The target is an RNA-binding S4 domain-containing protein.

Target sequence: MRVDLFLKKLGILKRKETKEASIFLENKKIKPSHRLKGGELLKILTGESEIELEVIEIPPGNVKKKEREKYVRIIKRKRITSKENRDEFLKWVFGD

Starting nanobody, numbered sequentially along the chain: QVQLVESGGGLAKPGGSLRLSCVATGTIFRLAVAGWYRQAPGKDRELVAEINLRGKTKYADSVKGRFTISRDDAKNAVYLQMSDLKSEDTAVYYCNIQDPDLTSPPLIVYYYWGQGTRVTVSS

The two are predicted to dock like this:
């Protein structure tokens, strides 16, 4: 299954995120047409967002939301590199 | 793995009350920022209430004075007390937790979401 189709079927990328996404396999950028086998560790970068996912296995067809955990393990995180955005976030976290 | 378990949704009459609960299970670093979001059919997800590490709160204007967010750090839980419910409060309500890793730059924030609990307010 193509990596772009996999990410779409599992609801990992939405709307316009696919235009800006960079997909990495073992730190090497791959094309959206790259075919997955199962067991891959991917990183997906979109702006300040980073998604790390493990491809557990390739789904045979359509995937229900409840069954997504059978095929992928996901960690979503946001890297805040702008000093202004970091300071604003921390001001909220620790404010009184 | 971190999982957020929401409960307390259901059917209410106008003027009624509901209490939503969200309990985090698994290993989290801390409940630094927790909140409730809602999404009505055909609308975008919107912030309802948010609470920071020190208990300071934010509310959407549409719920001020009617809803109260609170937290219980011993239980890794966050709550939404909803009072004086209106039909426009009908939505799926989602719990959100933001867990910043403060150990080094860059600032990395882990986002956790519940699957949602449905609230229906109808006469």

Every structure and outcome here comes from computer prediction, and none has been confirmed by experiment.

The first mutant changes the binder's V to Y at position 33 in CDR1 and P to W at position 100 in CDR3. Neither old residue has known contacts, since the starting design has no reliable placement on the target. In simulations of the complex, this variant is predicted to bind less favorably than the start, which remains the running best. It also fails to settle anywhere, so no contacts explain the result.

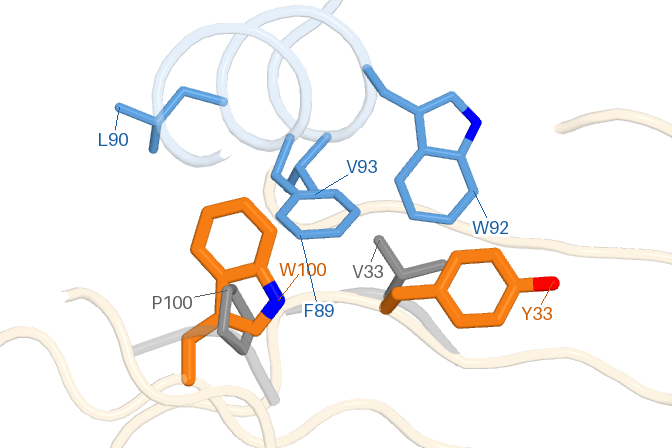
V to Y at 33 and P to W at 100 near target F89, L90, W92 and V93, with old side chains gray, new ones orange and target residues blue. Each close-up shows one of several predicted models, with close polar atoms joined by dashes; the description keeps to bonds found in a majority of the models.

Next come R to K at position 54 in CDR2 and V to T at position 109 in CDR3, again with no known contacts beforehand. Predicted binding is better than that of the running best, and both edits carry forward. The binder now has a defined position. Its K54 rests against target G95, while its T109 touches target F89 and forms a backbone hydrogen bond with R79 on a target strand. That bond does not require threonine, and either edit could be responsible for the gain.

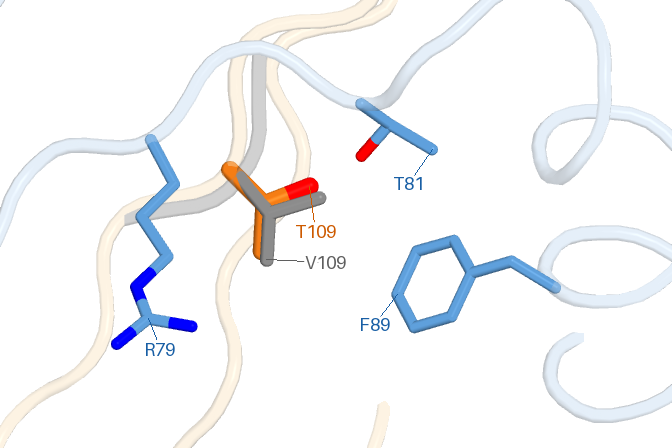
V to T at 109, with target R79, T81 and F89.

Take E to I at position 50 in CDR2, with Y to K at position 112 in CDR3. Binder E50 touches and hydrogen bonds to target W92, and binder Y112 lies against target K76. This variant is dropped, as it is predicted to bind far worse. No reliable binding arrangement remains. Isoleucine cannot make the side-chain hydrogen bond, and lysine brings positive charge next to a lysine, so either could be at fault.

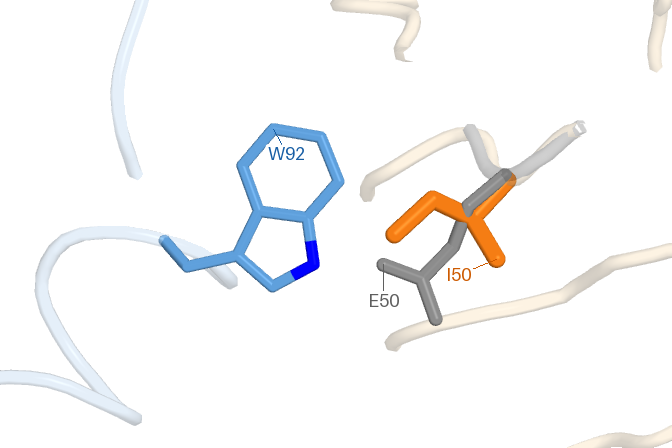
E to I at 50, with target W92.

Another mutant has P to F at position 106 and L to M at position 107, both in CDR3. Binder P106 touches target I80. Binder L107 bonds backbone to backbone with target T81 and nestles among T81, R86, F89 and L90. The modelled variant binds far less favorably than the running best and cannot be placed with confidence. Flexible methionine may fill that site less well than branched leucine, or phenylalanine may disturb the loop.

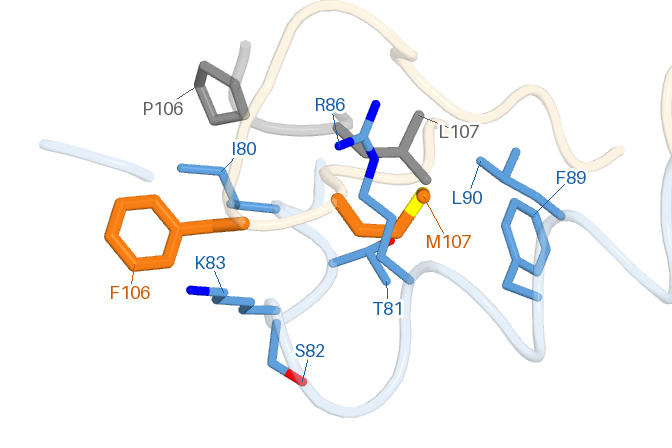
P to F at 106 and L to M at 107, with target I80, T81, R86, F89 and L90.

Now try Y to R at position 112 alone, replacing the binder ring that lies against target K76. Computed binding is far worse than that of the running best, and the complex loses its defined shape. An aromatic ring suits a lysine's long side chain, whereas arginine probably repels it. The same reasoning fits the earlier lysine at this position.

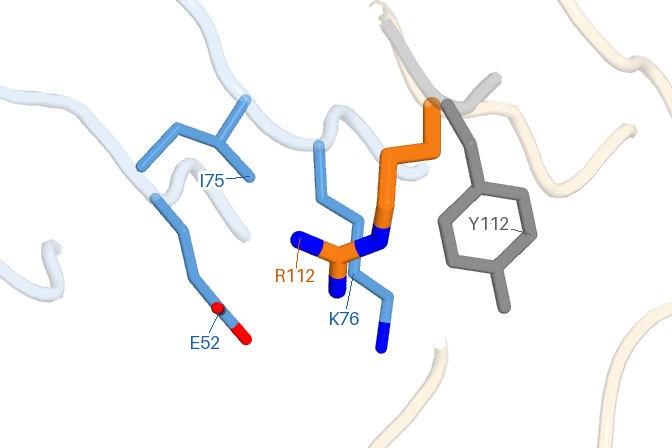
Y to R at 112, with target E52, I75 and K76.

Then comes K to T at position 54, with Y to K at position 111 in CDR3. Binder K54 touches target G95, and binder Y111 leans on target R79 while its backbone bonds to R77. The variant is set aside, with far worse predicted binding and no dependable placement. Lysine facing an arginine-rich strand is a plausible cause, though the shorter threonine could also matter.

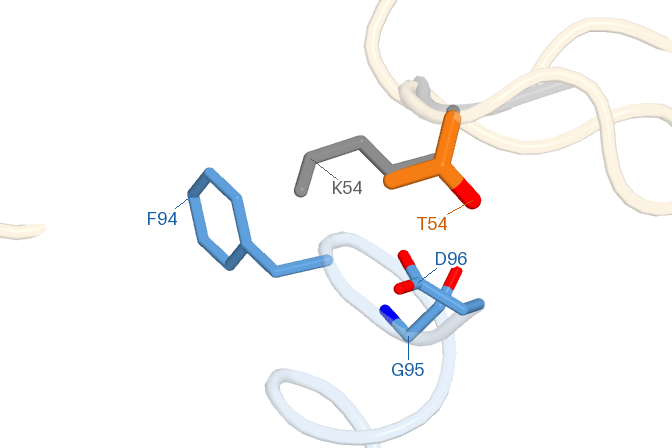
K to T at 54, with target F94, G95 and D96.

Consider T to R at position 109 and Y to R at position 110. Binder T109 contacts target R79 and F89, and binder Y110 touches target K78. In simulation, this variant is predicted to bind far less favorably than the running best. It finds no settled position, probably because it adds positive charge opposite the target's basic K76 to R79 stretch.

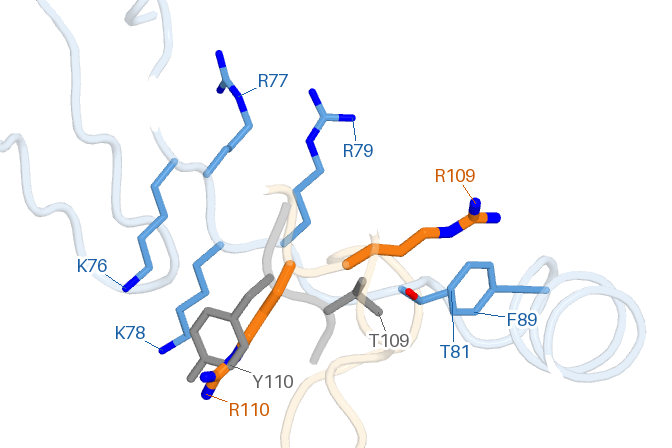
T to R at 109 and Y to R at 110, with target K76 to R79, T81 and F89.

The next mutant combines A to V at position 32 in CDR1 with P to R at position 106. Binder A32 only grazes target V93, and binder P106 touches target I80. Predicted binding is better than that of the running best, so both edits are kept. Binder R106 still touches target I80 and adds a salt bridge to E48, while binder V32 makes no lasting contact. Binder L53 loses a backbone bond to target V93, and binder P100 leaves target F89. The salt bridge is the likeliest benefit, since this positive charge has an acidic partner, but an indirect effect of valine remains possible.

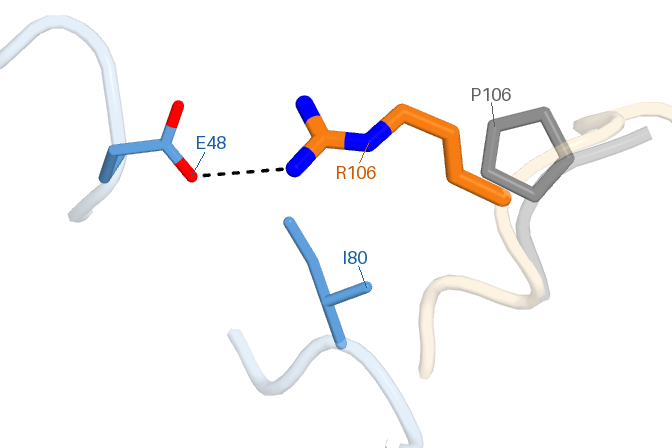
P to R at 106, with target E48 and I80.

Next are K to W at position 54 and T to E at position 109. Binder K54 now touches target G95 and D96, and binder T109 still contacts target R79 and F89. This one is dropped, being predicted to bind far worse, and no clear interface survives. Tryptophan gives up a positive charge beside the target's acidic end, and glutamate may sit poorly near target F89. The two effects cannot be separated.

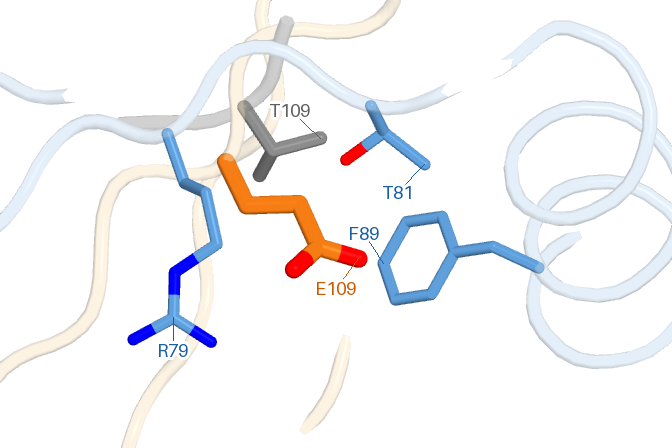
T to E at 109, with target R79, T81 and F89.

Now take Y to V at position 110 and Y to D at position 111. Binder Y110 touches target K76 and K78, while binder Y111 leans on target R79 and bonds to the R77 backbone. The modelled variant binds about as favorably as the running best, which stays unchanged. Valine keeps both lysine contacts, and aspartate keeps the backbone bond and forms a salt bridge with target R79. Binder N52 gains a hydrogen bond to the target V93 backbone, binder Q98 gains one to target R79, and binder T109 trades its contact with target F89 for R79. Neither ring seems essential, but the added bonds bring no net gain.

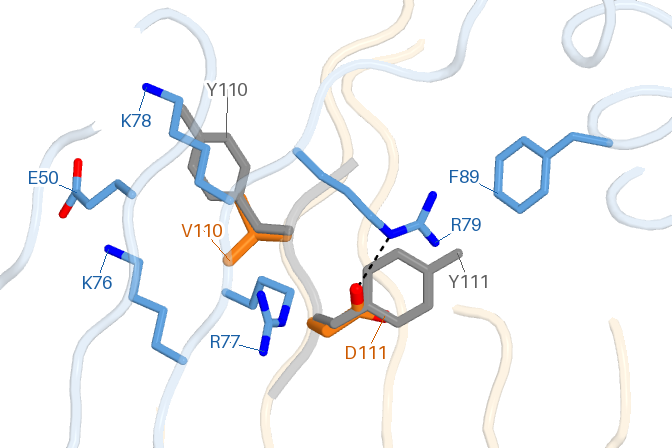
Y to V at 110 and Y to D at 111, with target K76 to R79.

The single edit Y to V at position 111 replaces the same binder tyrosine beside target R77 and R79. Computed binding is better than that of the running best, and valine carries forward. It preserves both contacts. Once again, binder Q98 gains a hydrogen bond to target R79 and binder T109 shifts from F89 to R79. A smaller side chain probably lets these neighbors reach the arginine, and valine also favors the extended backbone needed for strand pairing.

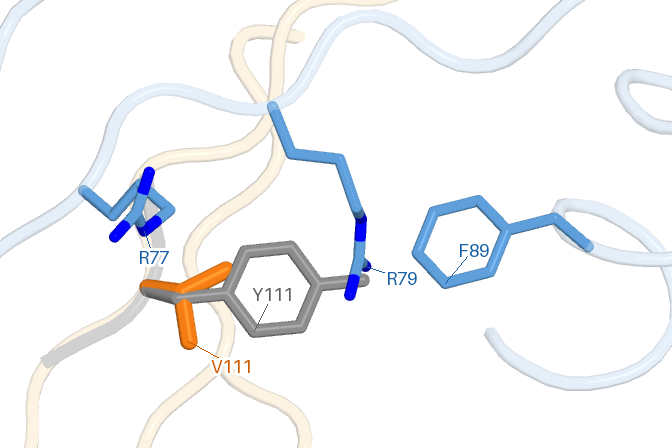
Y to V at 111, with target R77, R79 and F89.

V to E at position 111 then replaces that valine, which bonds to the target R77 backbone and touches R79. The variant is dropped for worse predicted binding. Glutamate keeps both contacts and adds a salt bridge to target R79, but binder Q1 loses its hydrogen bond to target E52 and binder Y110 leaves target K76. The charge pair may not repay the cost of shedding water and giving up valine's strand preference.

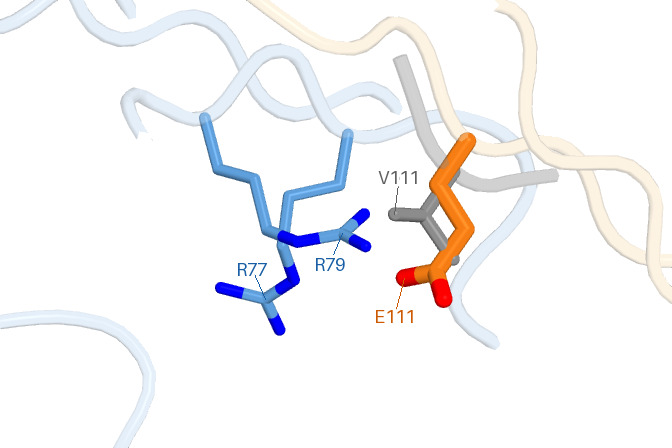
V to E at 111, with target R77 and R79.

Over in CDR2, the next edit is N to L at position 52. Binder N52 hydrogen bonds to the backbone of target W92 and G95 and touches W92 and V93. In simulation, the variant is predicted to bind far less favorably than the running best, with no reliable placement. Leucine is similar in size but cannot make those bonds, which suggests that the amide anchors the loop at the end of the target's helix.

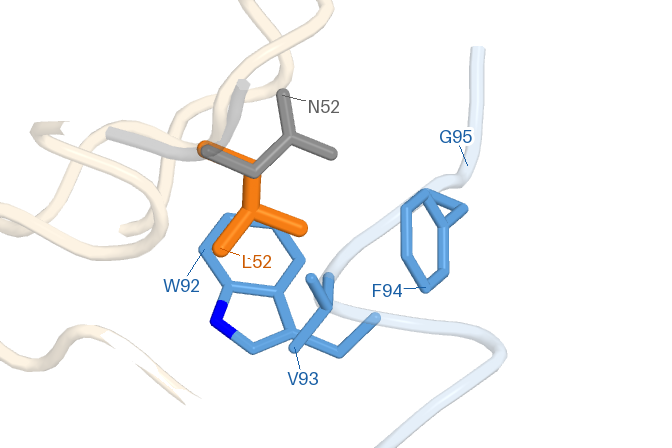
N to L at 52, with target W92 to G95.

Another mutant pairs L to I at position 53 with V to E at position 111. Binder L53 rests on target V93 and F94, and binder V111 contacts target R77 and R79. Predicted binding is worse than that of the running best. Isoleucine keeps both hydrophobic contacts, and glutamate again keeps the backbone bond and bridges to target R79. Since glutamate alone also loses ground, isoleucine need not be the cause.

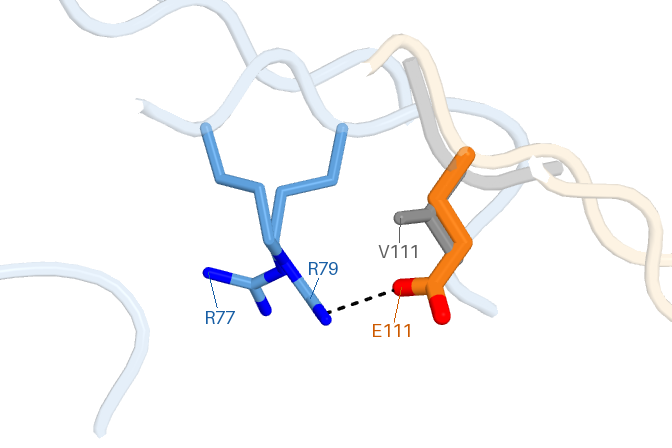
V to E at 111, with target R77 and R79.

K to R at position 56 in CDR2 is also tried with V to E at position 111. Binder K56 touches target W92 and D96, and binder V111 sits by target R77 and R79. This variant is dropped, as it is expected to bind worse. Arginine keeps lysine's contacts and glutamate forms its salt bridge, while binder Q1 loses its bond to target E52. Glutamate is again the likely liability.

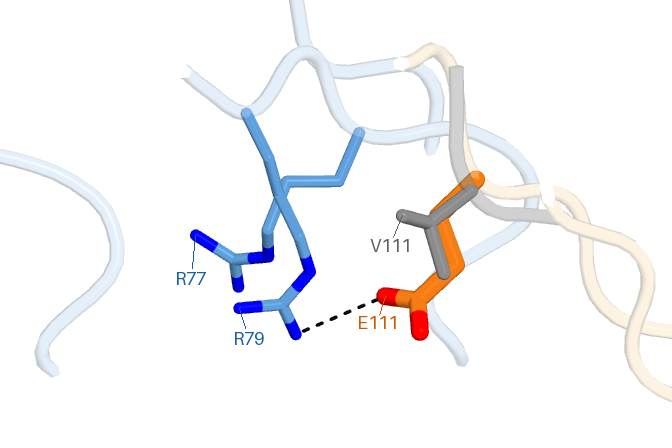
V to E at 111, with target R77 and R79.

Now consider P to N at position 105 in CDR3, where the binder's backbone hydrogen bonds to target R86. The modelled variant binds far less favorably than the running best and has no well-defined position. Asparagine could make the same backbone bond, so proline's contribution is probably its stiffness, which holds the loop in shape.

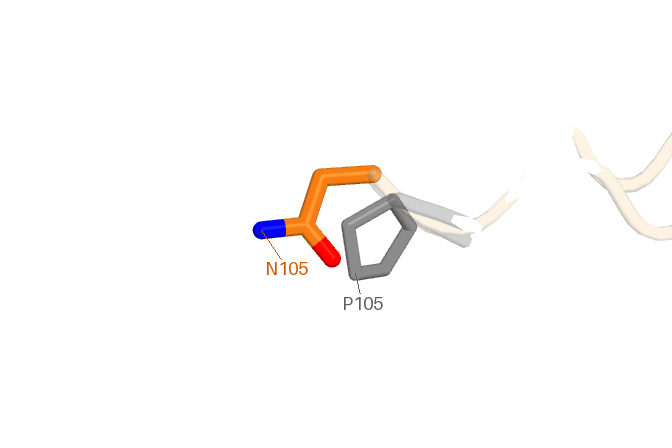
P to N at 105, with no target residue close enough to be drawn.

Then come R to L at position 30 in CDR1 and L to I at position 53. Binder R30 has no persistent target contact, and binder L53 touches target V93 and F94. Computed binding is far worse than that of the running best. Binder L30 makes no steady contact either, and I53 retains only target F94. Binder K54 gains contact and a backbone-directed hydrogen bond with target F94, and binder P100 touches target F89. However, binder Q1, Q39 and P105 lose their contacts with target E52, E69 and R86, respectively. The binder seems to shift as a whole, though the contacts do not show which edit moves it.

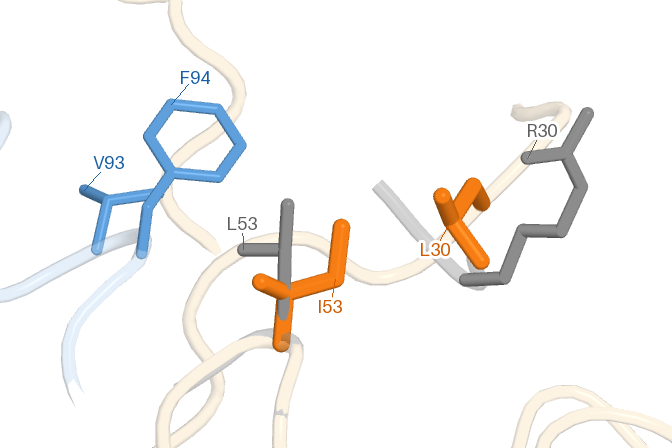
R to L at 30 and L to I at 53, with target V93 and F94.

Take K to T at position 58 in CDR2 and L to G at position 102 in CDR3. Binder K58 lies against target W92, and binder L102 against target F94. The variant is dropped, with far worse predicted binding and no trustworthy placement. Each edit removes bulk from beside a target aromatic ring, and glycine also loosens the loop, so either could explain the loss.

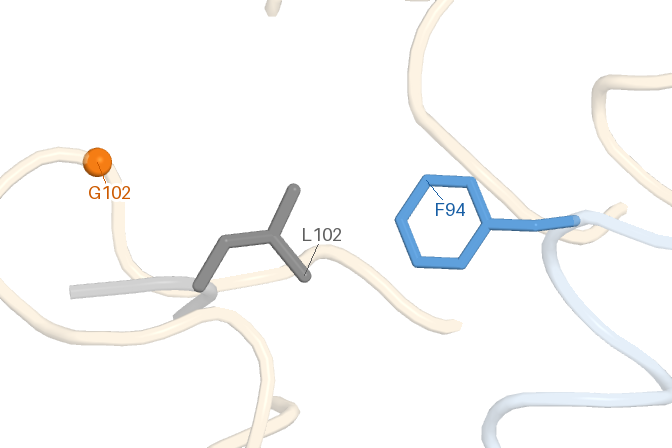
L to G at 102, with target F94.

Another mutant has I to Y at position 108 and Y to K at position 110. Binder I108 touches target K78, and binder Y110 touches target K76 and K78. In simulation, this variant is predicted to bind far less favorably than the running best and does not settle on the target. Lysine between two lysines probably repels them, as arginine may have done here earlier, although the larger residue at 108 could contribute.

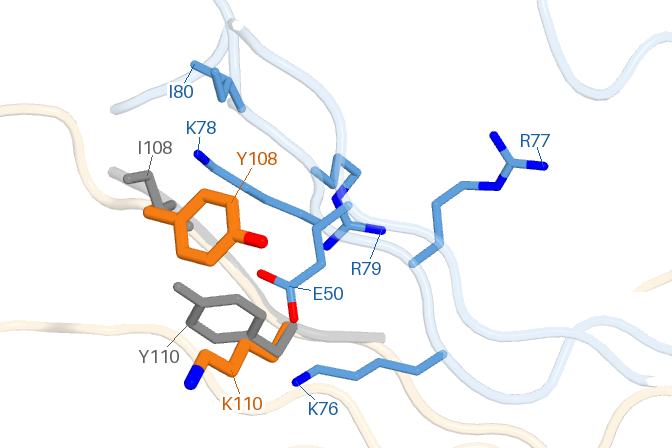
I to Y at 108 and Y to K at 110, with target K76 to I80.

The best design overall carries A to V at position 32, R to K at 54, P to R at 106, V to T at 109, and Y to V at 111. It is predicted to bind far better than the start, with moderate confidence in the interface.

Final sequence: QVQLVESGGGLAKPGGSLRLSCVATGTIFRLVVAGWYRQAPGKDRELVAEINLKGKTKYADSVKGRFTISRDDAKNAVYLQMSDLKSEDTAVYYCNIQDPDLTSPRLITYVYWGQGTRVTVSS

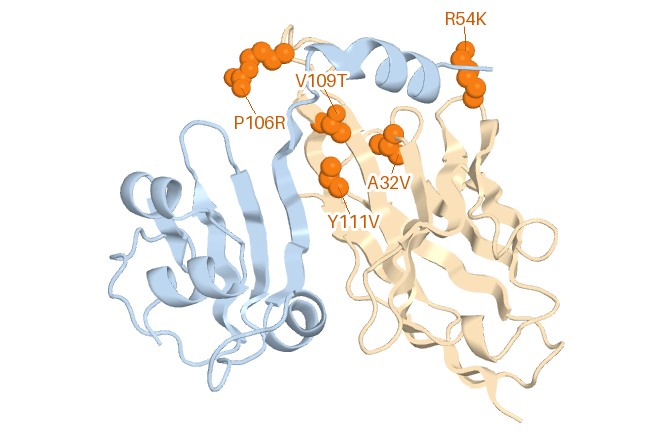
The final complex, with the target pale blue, the binder pale orange and side chains that differ from the start as orange spheres.

The predictions favor a binder that pairs with the target's exposed strand, using the backbones of binder positions 107, 109, 111 and 113 against target T81, R79, R77 and I75. Along this basic stretch they favor uncharged side chains: isoleucine at 108, threonine at 109, tyrosine at 110 and 112, and compact valine at 111. Just before it, they favor rigid proline at 105, arginine at 106 within reach of target E48, and leucine at 107 against target F89 and L90.

Around target W92 to D96, the favored binder has asparagine at 52 for hydrogen bonds to the target backbone, glutamate at 50 for a bond to W92, leucines at 53 and 102 for hydrophobic contact, and lysines at 54, 56 and 58. The support is firmest for binder positions 52, 105, 111 and 112, where edits were tried alone.

The predictions argue against positive charge at binder positions 109 to 112, against giving up the amide at 52 or the proline at 105, and against adding an acid at 111 just to gain a salt bridge.